Side-chain choices for a minibinder against Bacteroidia dihydrofolate reductase

The site on dihydrofolate reductase from Bacteroidia posed a problem of mixed chemistry. Leucines, prolines and aromatic rings lay among charged and polar side chains, so a binder had to cover nonpolar surface while leaving the polar groups either hydrated or paired.

Target sequence: MHISIIVVIDKKGGIGFSGDQLAYISGDLKRFKQLTTGHPIVMGRKTYESLPNGALPNRRNIVLTRNPQLTCNGCEMARTIEDVLDKCRKEQELFVIGGGEVYDIFMPVATRIYFTHIHHKFDDVDTWFPEIKRDDWNSVMMEGPFTDPKTNLQFSYETVERK

Starting minibinder, 91 residues: EETLQDVLDELDTAADLMSIEKLLDFAPFAREVVEEAAGRAPREELEAAYRQAEDIIERVRRRGDTSRRARRVIRILEEIAEIALSARERQ

Backbone model:
């Protein structure tokens, strides 16, 4: 089973501010849908609570939290990474969709990272992606740079796989 | 060039992830792209886009947000659905 992190990241490792993604890049949302549809996704409580309609359709939704007070229509609750992995033992690929704490928890076992690199440093950032040792990872796909027509931000897609 | 399907998949995911404020910023851009792409799309894609737009509208309505901004977002999404339907009828 692949354990795949998917993330939009700025030049300094920023991923969020005030509970939201730093930018929305044209084409990236379609890519997110295409990669994750038909696969389980795992997220933290804050990420789940940010979803306007709760659970994302056409995907098995898993919320990783130690808080038993969270109610989740259309989701599975998990308390530990081991519980998540057990729930997914027959799956081909699990997507880790955030936030920062969940990226930290899954980084030691992640086998793949799908990056959307925004070629910009945002001033307002309160959430960062964990540092990775690039020597531990192979870059297996690079696409770009592109320019987003709505925001004029430059961005690239990169897929890395653990050695 | 983006296809009609590409734009609707983008909008579909935006509806799942974005606040009303972000959708209000995004939806007009999506409408412009749909307007251009619909003129080139085959009938089957226009029918699929209409159904997808209707599903997106329902998901935004299920949020229960009755604010002026939410109503404006829904109106723009309805215009996107109408563009797909009108383009189909012209073929």
């Amino acid at each position: 089973m692949h354990i795949s992190i998917i993330v939009v990241i700025d030049k300094k490792g920023g991923i969020g501010f005030s509970g939201d993604q730093l930018a929305y890049i044209s084409g990236d949302l379609k890519r997110f849908k295409q990669l994750t549809t038909g696969h389980p996704i795992v997220m933290g409580r804050k990420t789940y609570e940010s979803l306007p309609n709760g659970a994302l359709p056409n995907r098995r939704n898993i919320v990783l939290t130690r808080n038993p007070q969270l109610t989740c229509n259309g989701c599975e609750m998990a308390r530990t990474i081991e519980d998540v992995l057990d729930k997914c033992r027959k799956e081909q690929e699990l997507f880790v969709i955030g936030g920062g704490e969940v990226y930290d928890i899954f980084m030691p076992v992640a086998t793949r990272i799908y990056f959307t690199h925004i070629h910009h440093k945002f001033d307002d950032v309160d959430t960062w992606f964990p540092e990775i040792k690039r020597d531990d990872w192979n870059s297996v796909m690079m696409e770009g740079p592109f320019t987003d027509p709505k925001t004029n931000l430059q961005f690239s897609y990169e897929t890395v796989e653990r050695k | 060039e983006e296809t009609l399907q590409d734009v609707l998949d983008e909008l579909d995911t935006a509806a799942d992830l974005m606040s009303i404020e972000k959708l209000l910023d995004f939806a007009p851009f999506a409408r412009e792209v749909v307007e251009e792409a619909a003129g080139r799309a085959p009938r089957e894609e226009l029918e699929a886009a209409y159904r997808q737009a209707e599903d997106i509208i329902e998901r935004v309505r299920r949020r229960g947000d009755t604010s002026r901004r939410a109503r404006r977002v829904i109106r723009i999404l309805e215009e996107i659905a109408e563009i797909a339907l009108s383009a189909r009828e012209r073929q």

All structures and binding outcomes described here were predicted by computation, and none was measured.

1. D16N + Q52Y gave higher predicted affinity than the start, and both mutations were carried forward. On binder helix 1, N16 still lay against target L56 and P57 but lacked the aspartate's salt bridge to target R59. Position 52, on helix 3, only grazed target K33 with either side chain. Elsewhere, binder F26 gained contact with target L29, while binder D6 and D9 lost their salt bridges. A neutral amide may have been easier to shield from water, but this step alone could not separate the mutations.

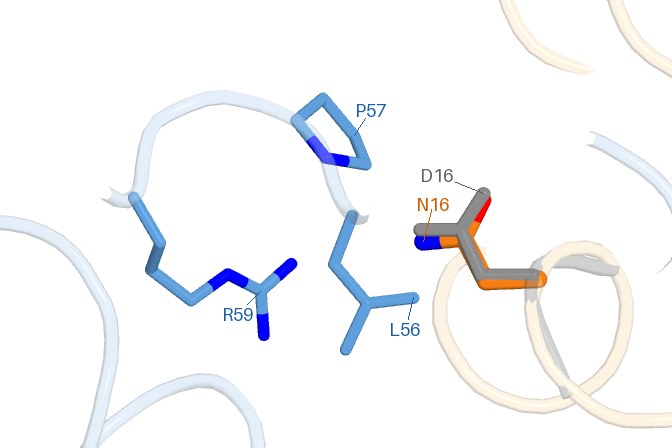
D16N beside target L56, P57 and R59, with the old side chain in gray, the new one in orange and target residues in blue. Each close-up shows one of several predicted models, with close polar atoms joined by dashes; a bond that most other predictions lack is treated as absent in the text.

2. F29R made predicted affinity far lower than that of the best design so far. The phenylalanine on binder helix 2 had rested against target P149 and K150, and the variant could not be placed reliably. Arginine probably removed useful ring packing while bringing positive charge near a lysine.

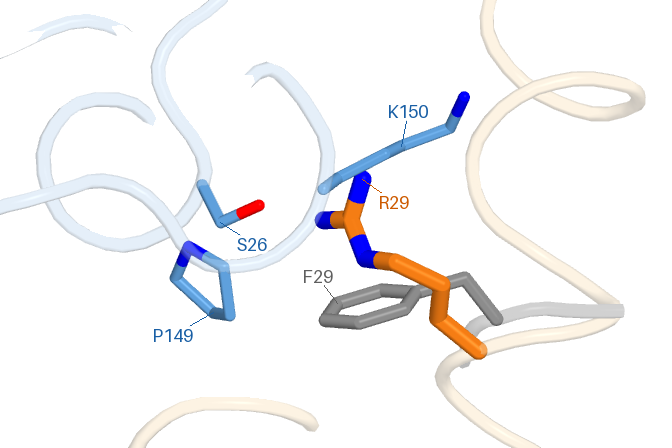
F29R with target S26, P149 and K150.

3. With E10K + T13M, predicted affinity was much lower, and no dependable complex emerged. On helix 1, E10 had hydrogen-bonded to the backbone of target G27 and K30, and T13 to that of target L29. Lysine may have been repelled by target K30, and methionine lacks threonine's hydroxyl, so either mutation could have been responsible.

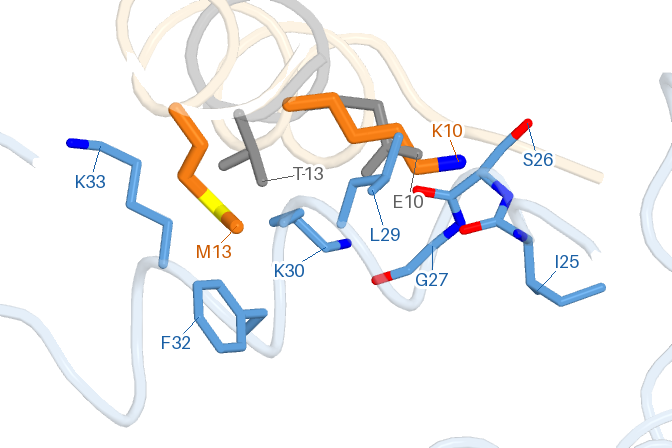
E10K + T13M among target S26, G27, L29 and K30.

4. D6P led to far lower predicted affinity. The aspartate had touched target K30 and hydrogen-bonded to target Q34, whereas the variant had no clear binding position. Proline cannot donate a backbone hydrogen bond, so it may also have distorted helix 1.

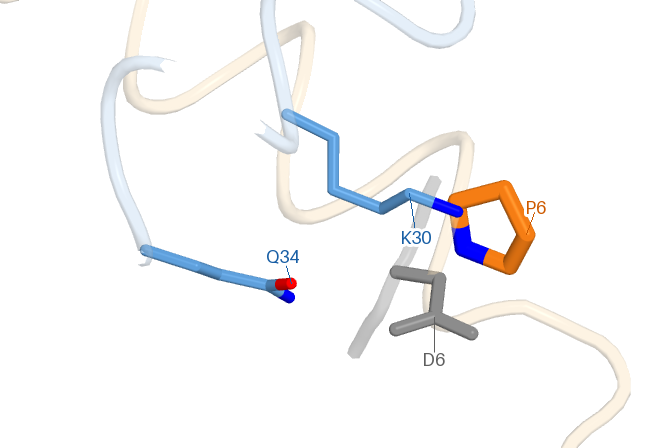
D6P near target K30 and Q34.

5. Y52Q moved predicted affinity higher, giving a new best design so far that differed from the start only by D16N. Neither side chain at position 52 did more than brush target K33. Binder D6 and D9 regained salt bridges to target K30 and K33, respectively, although binder E10 lost its contacts with target G27 and L29. The benefit therefore seemed indirect, and the result pointed to D16N as the helpful mutation in step 1.

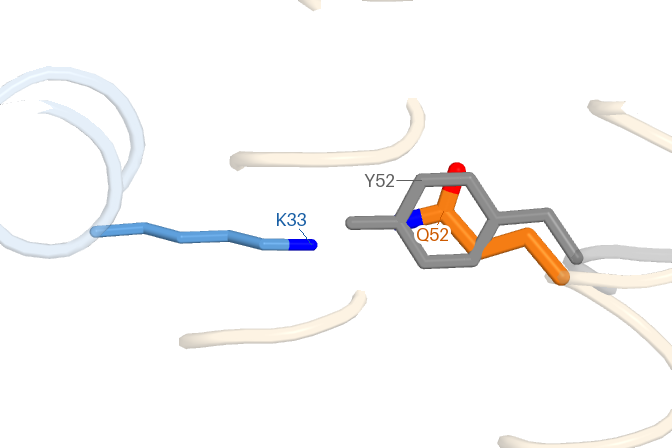
Y52Q beside target K33.

6. For A15Y + L17Y, predicted affinity came out far lower. On helix 1, A15 had just reached target N53, and L17 had leaned on target Y24. The variant's placement was uncertain. Two bulky rings may have crowded the interface, though their separate effects were unknown.

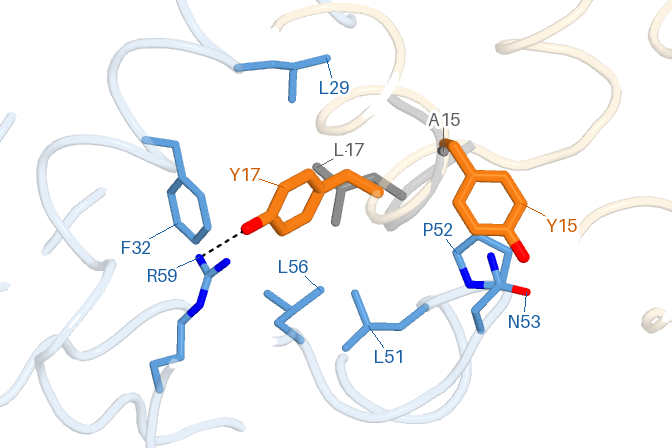
A15Y + L17Y with target L29, F32, P52, N53 and L56.

7. D9W + L17W resulted in much lower predicted affinity, with no trustworthy model of the complex. Binder D9 had formed a salt bridge with target K33 and a hydrogen bond with target Q34, and tryptophan removed its charge. The leucine against target Y24 was again replaced by an aromatic residue, but again the second mutation prevented a verdict on position 17 alone.

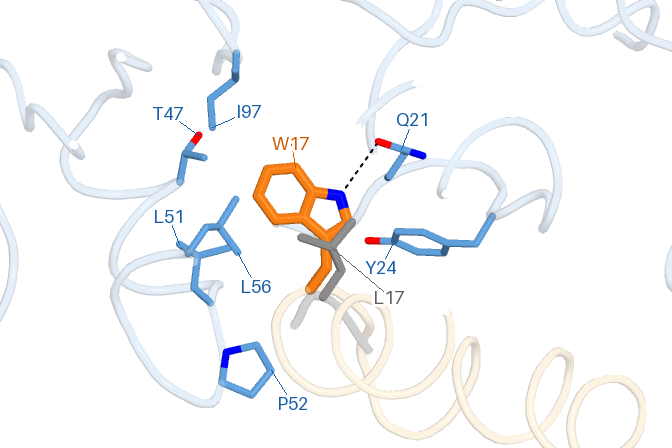
L17W among target Q21, Y24, L51, P52 and L56.

8. E10M resulted in far higher predicted affinity and joined D16N in the best design so far. The glutamate had contacted target S26 and K30, and methionine reached target L29 as well. Binder T13 gained packing on target F32, binder E2 took over the salt bridge to target K30 from binder D6, and D6 hydrogen-bonded to target Q34. A flexible nonpolar chain plausibly suited the leucine and the lysine's hydrocarbon stem, while avoiding the cost of partly burying a carboxylate.

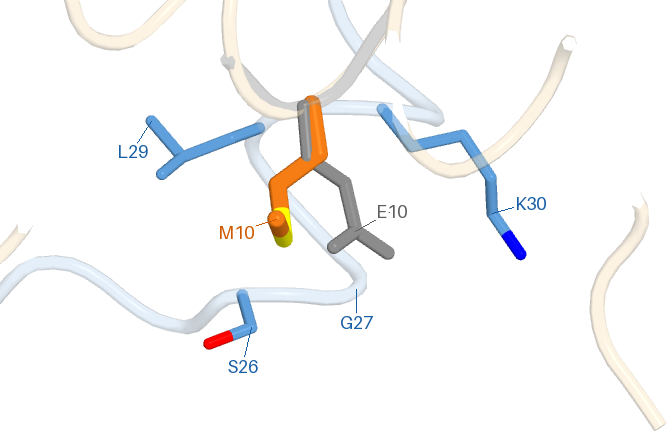
E10M with target S26, G27, L29 and K30.

9. After D6Y, predicted affinity was far lower. Tyrosine still lay against target K30, but the hydrogen bond to target Q34 disappeared, as did the contact of binder T13 with target F32. Together with the proline result, this suggested that a small acidic residue suited the spot beside the lysine and glutamine.

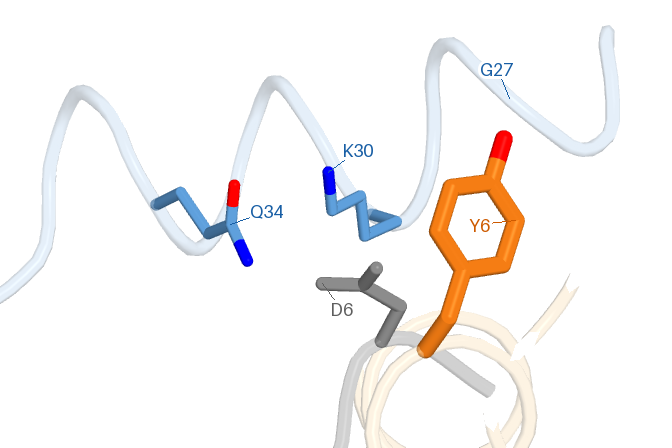
D6Y near target G27, K30 and Q34.

10. D9Q + F29E left predicted affinity much lower and the binding arrangement unresolved. Glutamine removed the charge that had paired with target K33, while glutamate replaced the ring that had covered target S26, P149 and K150. Either loss could have mattered, and an acid near K150 did not rescue the pair.

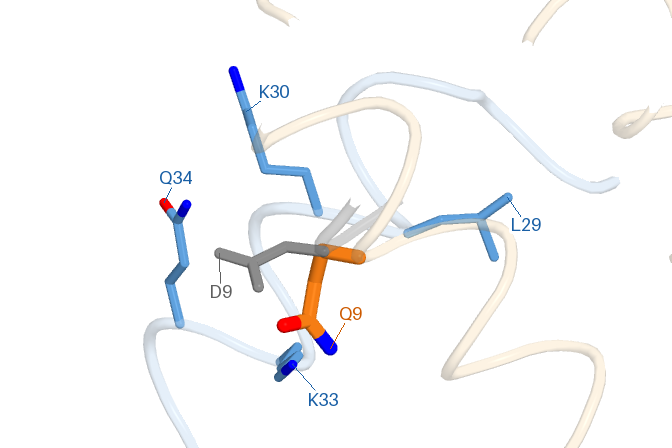
D9Q with target L29, K30, K33 and Q34.

11. N16L left predicted affinity about the same, so the asparagine stayed. Leucine met the same target residues, L56 and P57, and binder F26 added a contact with target K150. This position apparently accepted either neutral side chain, with no clear reward for greater hydrophobicity.

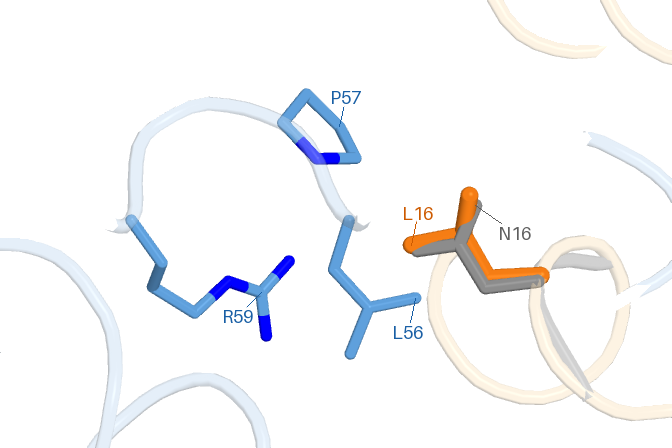
N16L beside target L56, P57 and R59.

12. With N16D + R59K, predicted affinity was essentially unchanged, and neither mutation was kept. Binder D16 recovered its salt bridge to target R59 but lost contact with target P57. On binder helix 3, K59 preserved a backbone hydrogen bond with target N53 and packed there instead of on P57. Binder M10 and T13 also lost contact with target K30 and F32, respectively. Gains and losses may have cancelled, so aspartate at position 16 was not necessarily a liability in every setting.

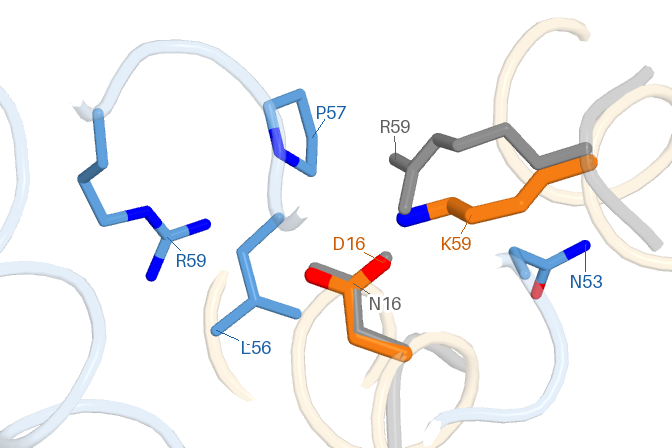
Binder mutations N16D + R59K with target N53, L56, P57 and R59.

13. F29M produced lower predicted affinity. Where the ring had packed against target S26, P149 and K150, methionine only skimmed S26 and K150. A new backbone hydrogen bond between binder D25 and target K150 did not compensate. Nonpolar character alone seemed insufficient here, perhaps because a thin chain could not replace a broad, flat face.

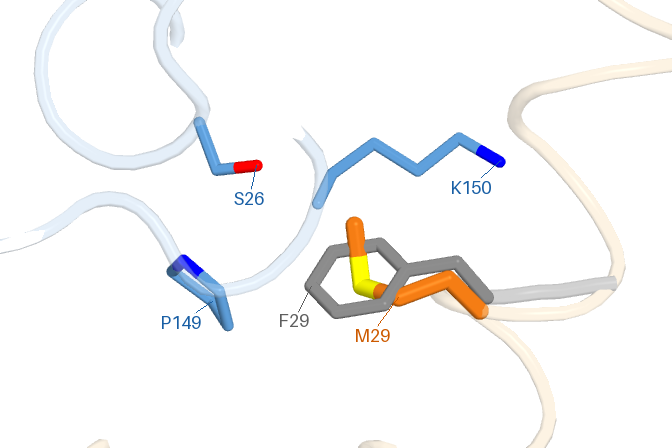
F29M near target S26, P149 and K150.

14. D25I brought much lower predicted affinity, and the binder had no well-defined position. The aspartate on helix 2 had formed a salt bridge with target K150. Isoleucine could not supply that pairing, and its branching close to the backbone may have fitted poorly too.

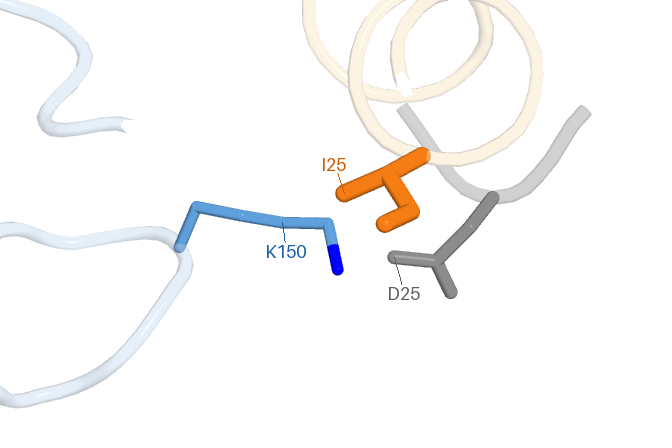
D25I beside target K150.

15. For F26R + F29M, predicted affinity was far lower, with no reliable placement. The two helix 2 rings had covered target L29 and the patch around target P149. Since F29M alone had cost less, F26R probably added to the damage by setting a charge against the target leucine.

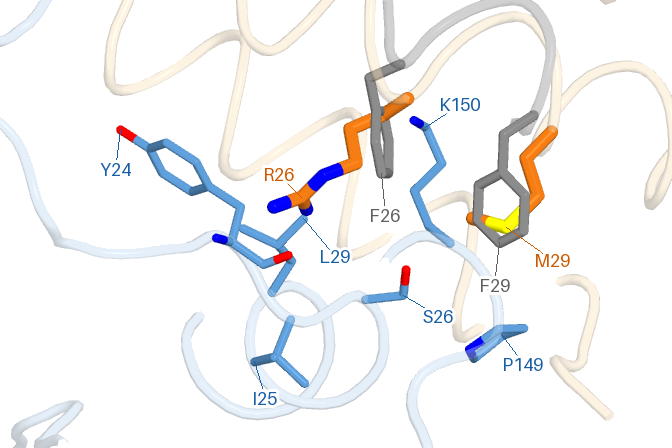
F26R + F29M among target Y24, S26, L29, P149 and K150.

16. F29W made little difference to predicted affinity, and phenylalanine was retained. Tryptophan covered the same target S26, P149 and K150, consistent with a preference for an aromatic face. Binder D6 exchanged its hydrogen bond to target Q34 for a salt bridge to target K30, and binder M10 lost contact with target L29. Neither lost contact therefore seemed enough by itself to explain step 8 or 9.

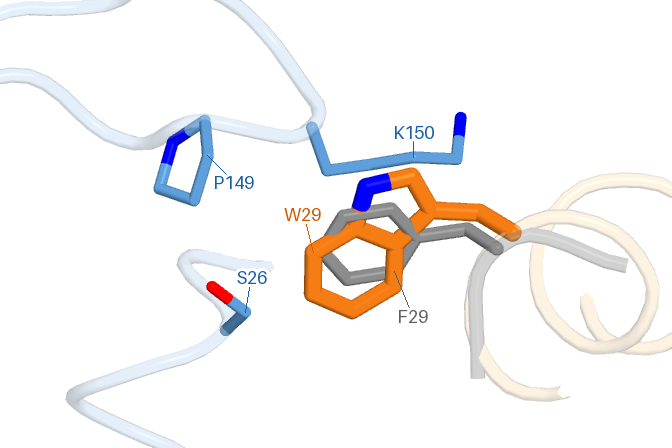
F29W with target S26, P149 and K150.

The best design overall came from step 8. It carried E10M + D16N, and its predicted affinity was far higher than that of the start, with a confidently modelled interface.

Final sequence: EETLQDVLDMLDTAANLMSIEKLLDFAPFAREVVEEAAGRAPREELEAAYRQAEDIIERVRRRGDTSRRARRVIRILEEIAEIALSARERQ

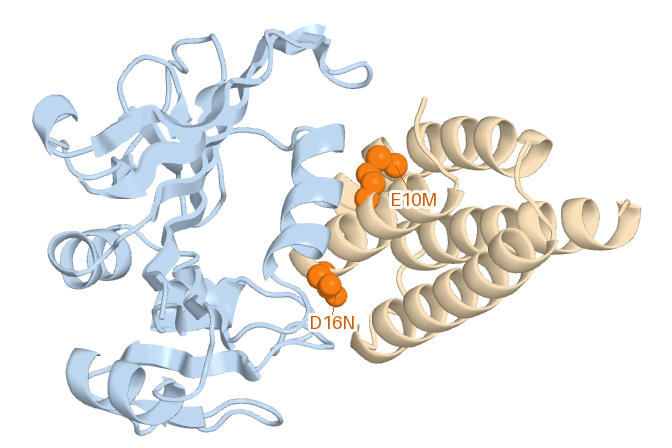
The whole final complex, with the target in pale blue, the binder in pale orange and the side chains of E10M + D16N as orange spheres.

The predictions favored a binder that covered the nonpolar surface around target L29 and offered acids to the surrounding lysines. The clearest preferences were for methionine at binder position 10, an aromatic ring at 29 against target P149, and aspartates at 6 and 25 facing target K30 and K150. Position 16 accepted asparagine or leucine beside target L56 and P57, with no need for a salt bridge. Paired mutations gave less direct support for keeping binder D9 against target K33, binder T13 and F26 against target L29, and binder L17 against target Y24. The models disfavored proline or tyrosine at 6, isoleucine at 25, and arginine or methionine at 29, along with combinations that put positive charge at 10 or 26 or bulky rings at 9, 15 and 17.